Q: The target is a MafI family immunity protein from Cyanophyceae, or possibly one domain of it: MIDSKSVVDALNSALLSVCESLTESQIATIKEYIYVGEWGLALETLCSFLYEEDVNISHKSYKLIEQAGERLTIDNNTWKILESQIKV

The starting binder is a nanobody: QVQLQESGGGLVQAGESLRLSCAASGGISSVVAMGWFRQAPGKEREFVASIKVKKGKTYAMDFVKGRFTISRDNSKNTLYLQMNSLKPEDTAVYYCAAIIIVRYGGGRRLYFYWGQGTQVTVSS

Backbone model:
């Protein structure tokens, strides 16, 4: 059973940590997916936006994304490519 | 559909070089990035390096930085990985990947096409 609060907290924390690099429309889309319980689509969309925009992310943000993905049991290729965008 | 064919793997001594190639065909106009991943026996597949198609921006992981260089020949739709100063820990099957964006309403996701892999073995 997925712990919904834990996943939602991870998704919201990840989004907050990178939101300055996203448009208002992108943020609104991800927040709506989180709110309606489409957590897989929320994470997939967040990762796609970060990759498309070449957003540098912190190690903490990457770990939050990874934790959410593992709990959702989605394909880890969804976020693994973002390792290339972790700022040192 | 994107089709990927790797070549250039083999057996080499530590300190030597290899150049991997990946020929892409099919729906390649939709590809936003290409990259190399590798998988050693008993380990998870790991990201090695990537190149963005449009801007040509490259990334390489720290464990290969300075030794591996990724490049792409746009006219041949071929991705390369120049691997210098090879070490036994670089031994793995190397996979070429092509990345597209799949859109669903307001949402989107990365989708990966994979090659069959090419074996690289580095002996001490």
């Amino acid at each position: 059973m997925i712990d919904s609060k834990s996943v939602v907290d991870a998704l919201n924390s990840a989004l907050l940590s990178v939101c300055e690099s996203l448009t208002e429309s992108q943020i609104a889309t991800i927040k709506e997916y989180i709110y309606v319980g489409e957590w897989g689509l929320a994470l997939e969309t967040l990762c796609s936006f970060l990759y498309e925009e070449d957003v540098n992310i912190s190690h903490k943000s990457y770990k939050l994304i990874e934790q959410a993905g593992e709990r959702l049991t989605i394909d880890n290729n969804t976020w693994k490519i973002l390792e290339s965008q972790i700022k040192v | 559909q994107v089709q990927l064919q790797e070549s250039g793997g083999g057996l080499v001594q530590a300190g030597e070089s290899l150049r991997l190639s990946c020929a892409a065909s099919g729906g390649i106009s939709s590809v936003v990035a290409m990259g190399w991943f590798r998988q050693a026996p008993g380990k998870e597949r790991e990201f090695v390096a990537s190149i963005k198609v449009k801007k040509g921006k490259t990334y390489a992981m720290d464990f290969v930085k300075g030794r591996f260089t990724i490049s792409r020949d746009n006219s041949k739709n071929t991705l390369y990985l120049q691997m210098n100063s090879l070490k036994p820990e670089d031994t793995a099957v190397y996979y070429c990947a092509a990345i597209i964006i799949v859109r669903y309403g307001g949402g989107r996701r990365l989708y990966f096409y994979w090659g069959q892999g090419t074996q690289v073995t580095v002996s001490s």

How does it sit?

A: Structures and outcomes here are all computed, with nothing measured in a lab. Numbering runs sequentially along each chain, without an antibody scheme.

The nanobody lies against a mostly helical surface. In its CDR3 loop, Arg108 hydrogen-bonds through its backbone to target Thr45 and forms a salt bridge with target Glu52. Leu110 rests on target Ser48 and Tyr51, and Phe112 on target Asn77 and Ile81. In CDR2, Lys52 pairs with target Asp54, while framework Phe47 also leans on target Ile81.

Q: If the binder carried G107A, would its predicted binding get stronger?

A: No, it would stay about the same. This CDR3 position hydrogen-bonds to target Tyr33 through its backbone, which alanine can also do. The added methyl touches that tyrosine, but some contacts elsewhere go. The swap is dropped.

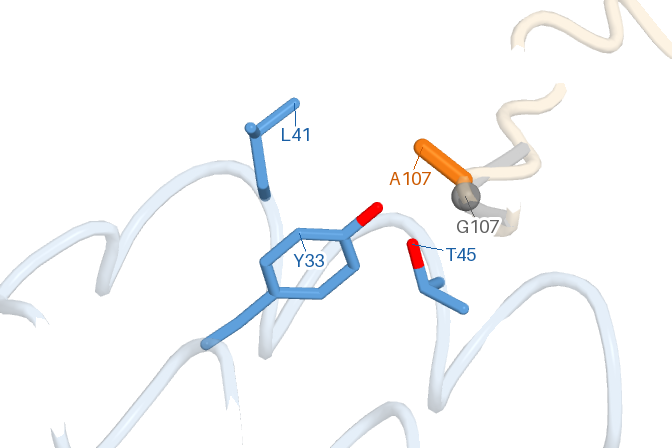
G107A beside target Tyr33, Leu41 and Thr45, with the old side chain gray, the new one orange and target residues blue. Only one of the repeated predictions is pictured each time, with dashes for its possible hydrogen bonds; the discussion ignores those that don't recur across predictions.

Q: Will the target be bound less tightly after S50D/R108H/L110Q?

A: Yes, far less tightly, by prediction. No reliable pose emerges. Binder Ser50 only grazes target Tyr51, Ile81 and Ser84, so a charge there may be awkwardly buried. Arg108 and Leu110 are replaced too, leaving the blame unassigned.

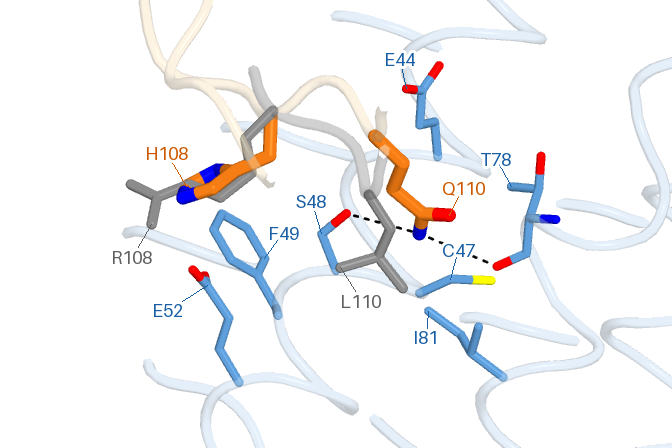
R108H and L110Q near target Ser48, Phe49 and Glu52.

Q: Is binding better after L110F, or not?

A: Not better: it is predicted to be worse. The ring keeps leucine's contacts and reaches target Cys47, Thr78 and Ile81, but binder Phe47 and Phe112 both lose Ile81. The extra bulk may displace its neighbors.

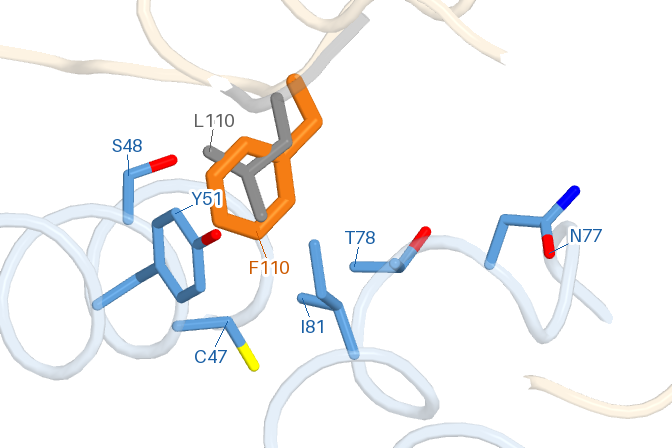
L110F among target Cys47, Ser48, Tyr51, Thr78 and Ile81.

Q: Does R109H reduce the binder's hold?

A: Yes, the modelled hold is reduced. Both residues lie against target Glu44, but histidine is mostly uncharged and plausibly suits that acid less well. A framework salt bridge to target Lys80 also goes.

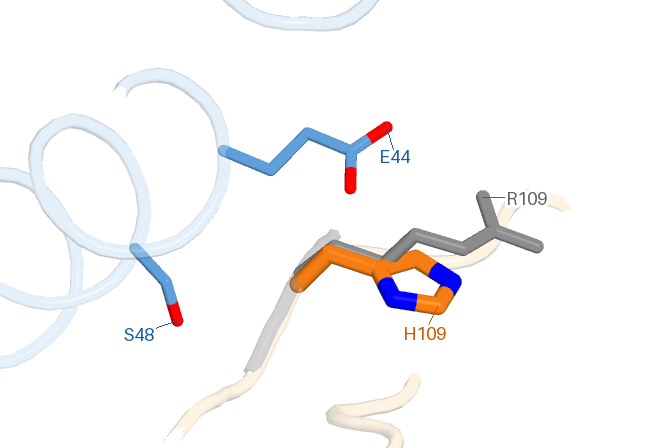
R109H near target Glu44 and Ser48.

Q: Does G107V/R109E/L110E push affinity up or down?

A: Far down in the prediction, with no dependable pose. Two acids in CDR3 near target Glu44 could be repelled, and valine may strain a backbone suited to glycine. The effects cannot be separated.

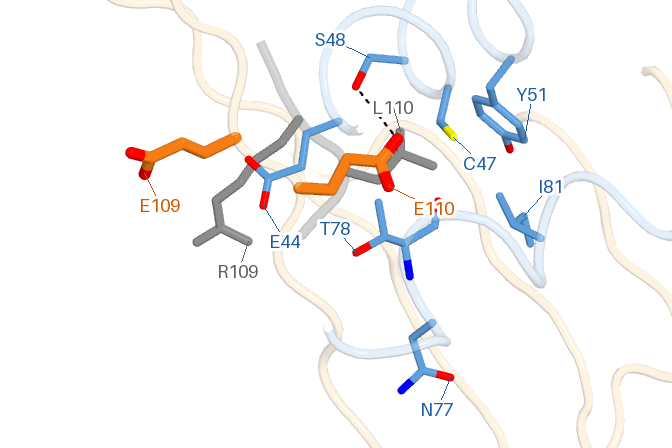
R109E and L110E near target Glu44, Ser48 and Tyr51.

Q: Would L110I strengthen binding?

A: Yes, binding is predicted to strengthen. Isoleucine keeps target Ser48, trades Tyr51 for Glu44 and hydrogen-bonds to that glutamate through its backbone. Binder Lys52 and Tyr104 gain hydrogen bonds to target Gln85 and Tyr33 respectively, though other contacts go. The branched side chain may reseat the loop. This becomes the best design so far.

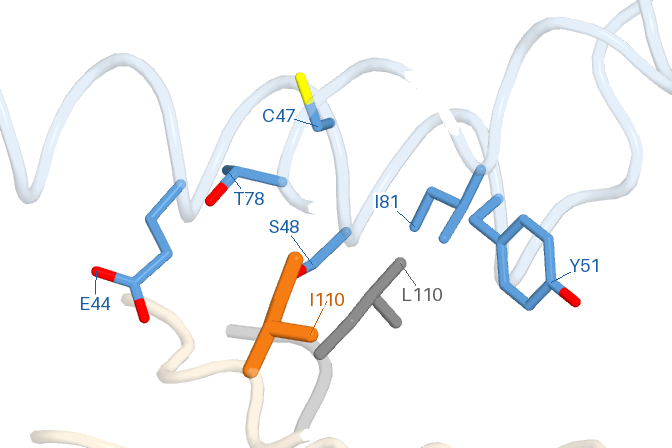
L110I near target Glu44, Ser48 and Tyr51.

Q: Does F112K loosen the grip on the target?

A: Yes, the computed grip is much looser, and the pose becomes uncertain. Phenylalanine covers target Asn77, Thr78 and Ile81. A flexible, charged lysine is probably a poor substitute for that flat, nonpolar ring.

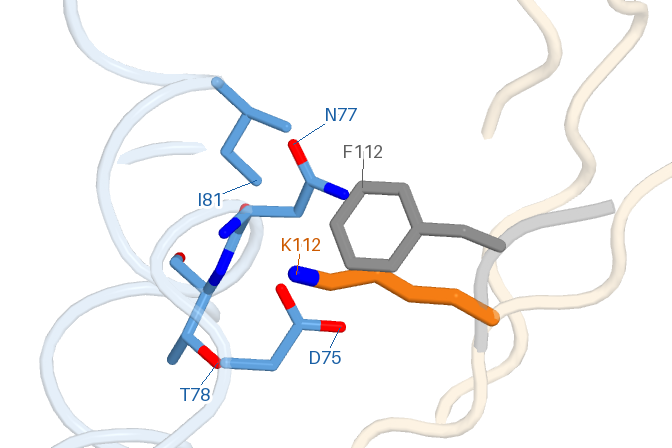
F112K near target Asn77, Thr78 and Ile81.

Q: Is binding better after K52R?

A: No, it is predicted to be far worse, without a trustworthy pose. The binder's lysine bonds to target Asp54, Gln85 and the backbone of Tyr51. Arginine keeps the charge and could do likewise, so the contacts do not explain this.

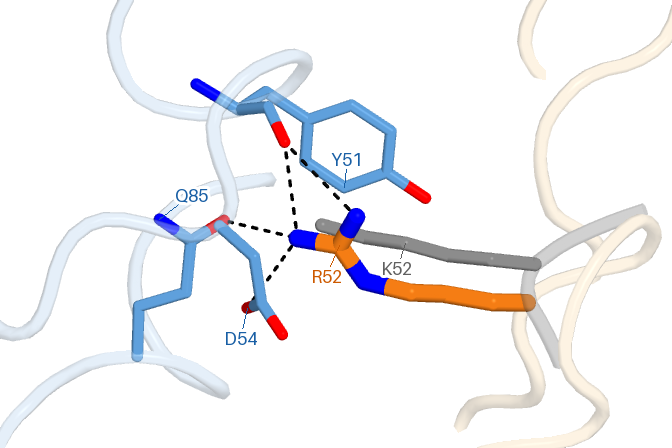
K52R beside target Tyr51, Asp54 and Gln85.

Q: Does K52R/R108S/F112Y weaken the hold?

A: No, the predicted hold becomes firmer. Here binder Arg52 makes all of lysine's contacts. Ser108 gives up the salt bridge to target Glu52, but hydrogen-bonds to target Ser48 and adds a backbone bond with Thr45. Tyr112 hydrogen-bonds to the backbone of target Asn77.

No swap earns the credit alone, and Arg52 appears to depend on its company. All three join L110I in the best design so far.

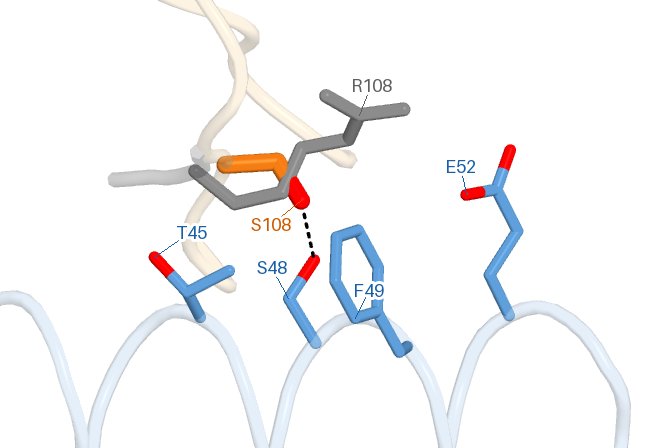
R108S near target Thr45, Ser48, Phe49 and Glu52.

Q: Which way does S50T/Y112H move affinity?

A: Sharply down, as modelled. Binder His112 still touches target Asn77 but loses the hydrogen bond, perhaps because it is shorter. Thr50, like serine, only brushes the target. Either swap could be responsible.

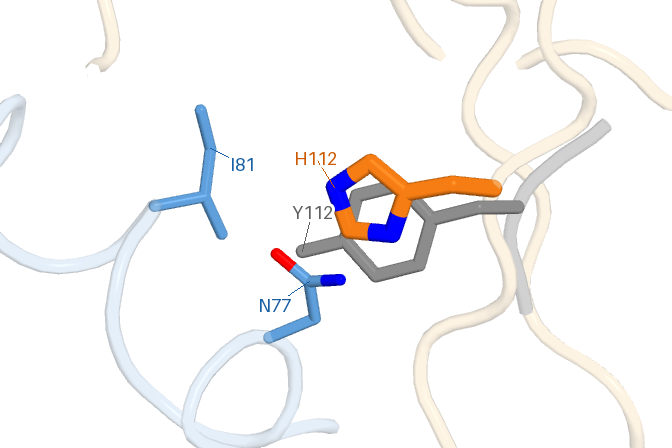
Y112H near target Asn77 and Ile81.

Q: With G106S/I110L, would binding get stronger?

A: Yes, stronger binding is expected. Binder Ser106 settles against target Thr29, which glycine only skims. Leu110 returns, keeping target Ser48 and Tyr51 but not Cys47, and binder Phe47 gains target Lys80. Since isoleucine was favored earlier, either serine supplies the gain or the preference has shifted with the surroundings. Both swaps enter the best design so far.

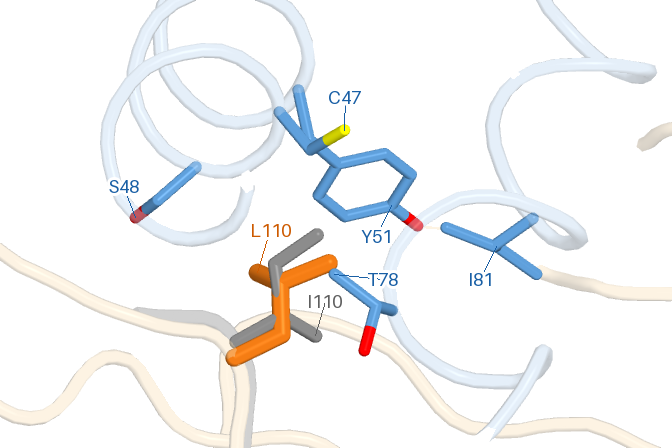
I110L among target Cys47, Ser48 and Tyr51.

Q: Will the target be held less tightly after S50N/I99V/R103F?

A: Yes, much less tightly in the prediction. In CDR3, the shorter Val99 hardly reaches target Ile81, and Phe103 cannot replace arginine's salt bridge to target Glu52. Asn50 adds no firm contact, and binder Phe47 loses target Lys80 and Ile81. Several losses may add up.

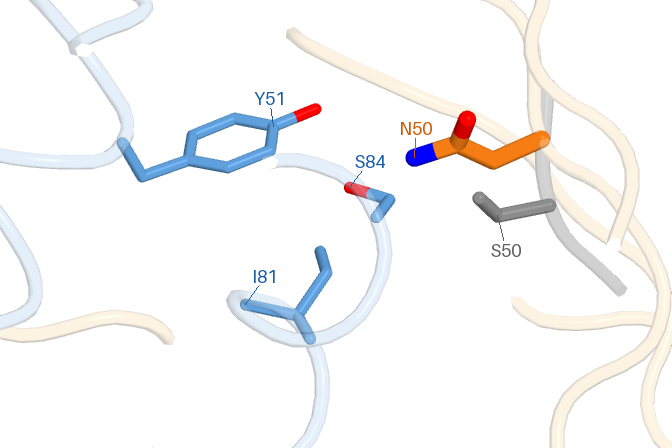
S50N near target Tyr51, Ile81 and Ser84.

Q: Does R52I/I101R improve binding, or not?

A: It does not. Predicted binding is far worse, and no convincing pose appears. Isoleucine cannot make binder Arg52's salt bridge or side-chain hydrogen bonds. Arginine at 101 might suit target Glu52, which Ile101 touches, but the pair hides any such benefit.

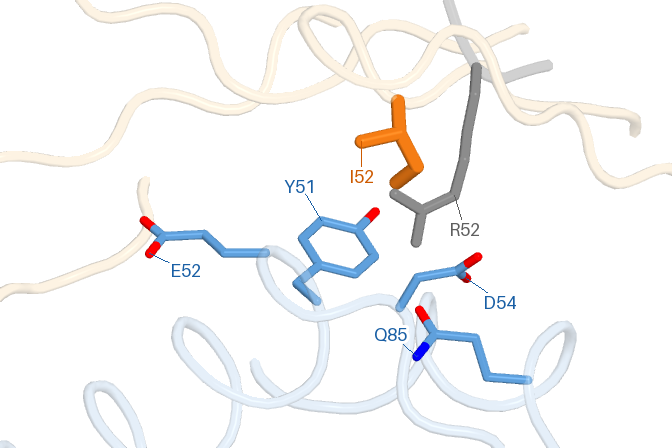
R52I near target Tyr51, Asp54 and Gln85.

Q: Does I99L reduce the hold?

A: Yes, the computed hold weakens. Leucine touches target Tyr51 instead of Ile81, and binder Phe47 loses target Lys80. The two side chains are equal in size, so branching probably matters here.

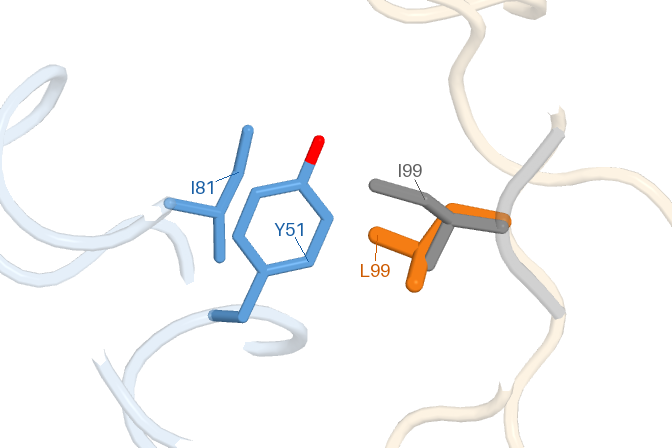
I99L near target Tyr51 and Ile81.

Q: Does Y104W/Y112F raise or lower affinity?

A: It lowers predicted affinity. Binder Trp104 rests on target Leu41 as tyrosine does. Phe112 gains target Ile81 but lacks the hydroxyl for bonding to Asn77, and framework contacts with target Lys80 disappear. That suggests the hydroxyl is useful, though tryptophan may share the blame.

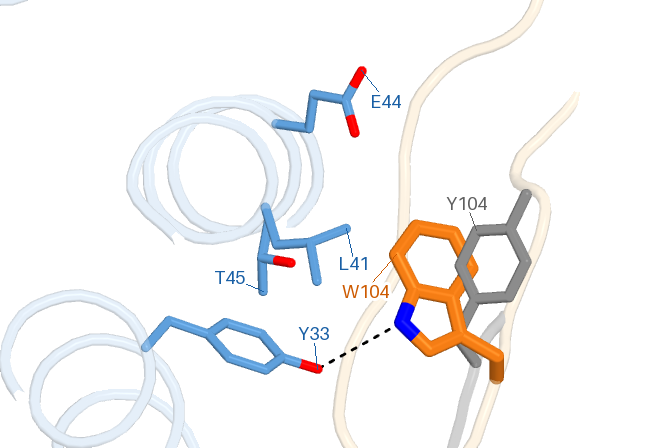
Y104W near target Tyr33, Leu41, Glu44 and Thr45.

Q: If the binder carried Y59L/I99E/Y112G, would it bind more strongly?

A: No, it is expected to bind far more weakly, with no settled pose. The swaps remove the CDR2 ring lying on target Glu83 and Ser84, put a charge by nonpolar Ile81 and strip away the side chain at Asn77. Any could hurt.

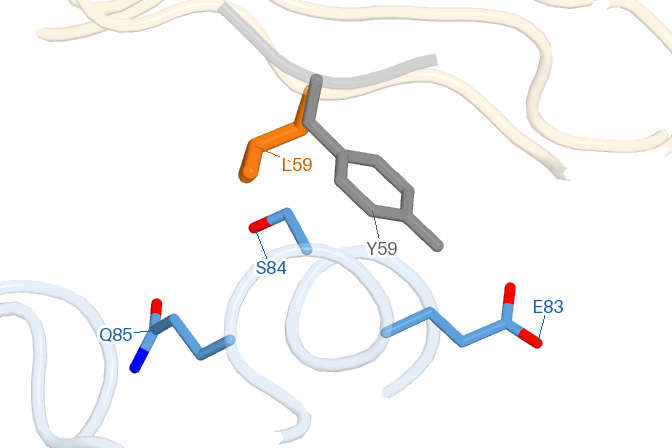
Y59L, laid onto the earlier design's pose, near target Glu83, Ser84 and Gln85.

Q: Is the target bound less tightly after Y59N/L110T/Y112F?

A: Yes, far less tightly as modelled, and the pose is unresolved. Smaller polar residues replace binder Tyr59 and Leu110, probably covering less of the target, while position 112 loses its hydroxyl. Their shares are unknown.

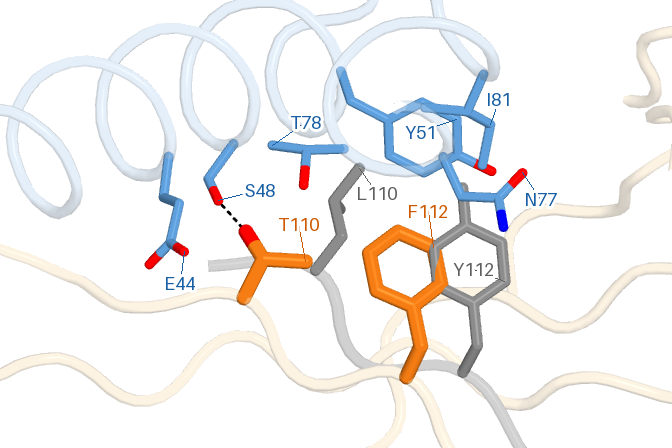
L110T and Y112F near target Ser48, Tyr51, Asn77 and Ile81.

Q: Is binding better after Y111Q?

A: No, it is predicted to be about the same. Neither side chain at this CDR3 position makes lasting contact with the target, which probably explains the tolerance. The swap is not kept.

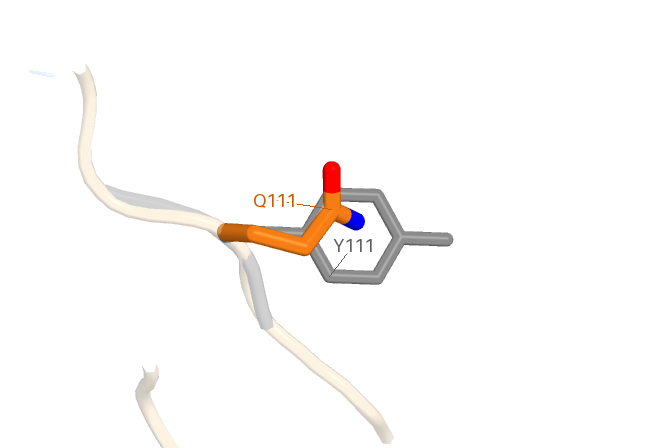
Y111Q, with no target residue close enough to draw.

Q: Which design is best overall?

A: The one carrying K52R/G106S/R108S/F112Y, with Leu110 restored. Its modelled interface is confident, and its predicted binding is far better than at the start: QVQLQESGGGLVQAGESLRLSCAASGGISSVVAMGWFRQAPGKEREFVASIRVKKGKTYAMDFVKGRFTISRDNSKNTLYLQMNSLKPEDTAVYYCAAIIIVRYGSGSRLYYYWGQGTQVTVSS

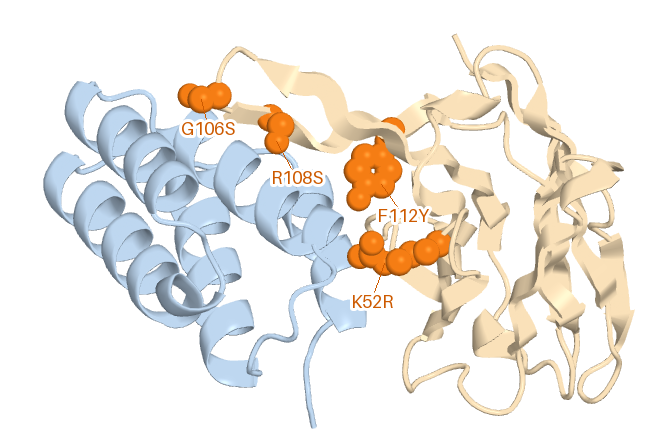
The whole final complex, target pale blue and binder pale orange, with side chains that differ from the start as orange spheres.

Q: What does this target want from a binder?

A: The predictions favor a CDR3 that combines hydrogen bonds with well-fitted nonpolar side chains. Binder Ser108 bonds to target Thr45 and Ser48, and Ser106 touches target Thr29, though neither swap is isolated. Position 110 favors leucine or isoleucine against target Ser48, and 99 favors isoleucine against Ile81. Position 112 favors a ring, with tyrosine able to bond to target Asn77. Binder Phe47 and Tyr59 cover the stretch from target Lys80 to Ser84.

Positive side chains face the target's acids: binder 52 at Asp54, 103 at Glu52 and 109 at Glu44. Arginine at 52, however, is favored only alongside other swaps.

The predictions argue against phenylalanine at binder 110, lysine at 112, leucine at 99 and histidine at 109. Combinations that add acids or alter Ser50 also fare badly, with less certainty about which swap is at fault.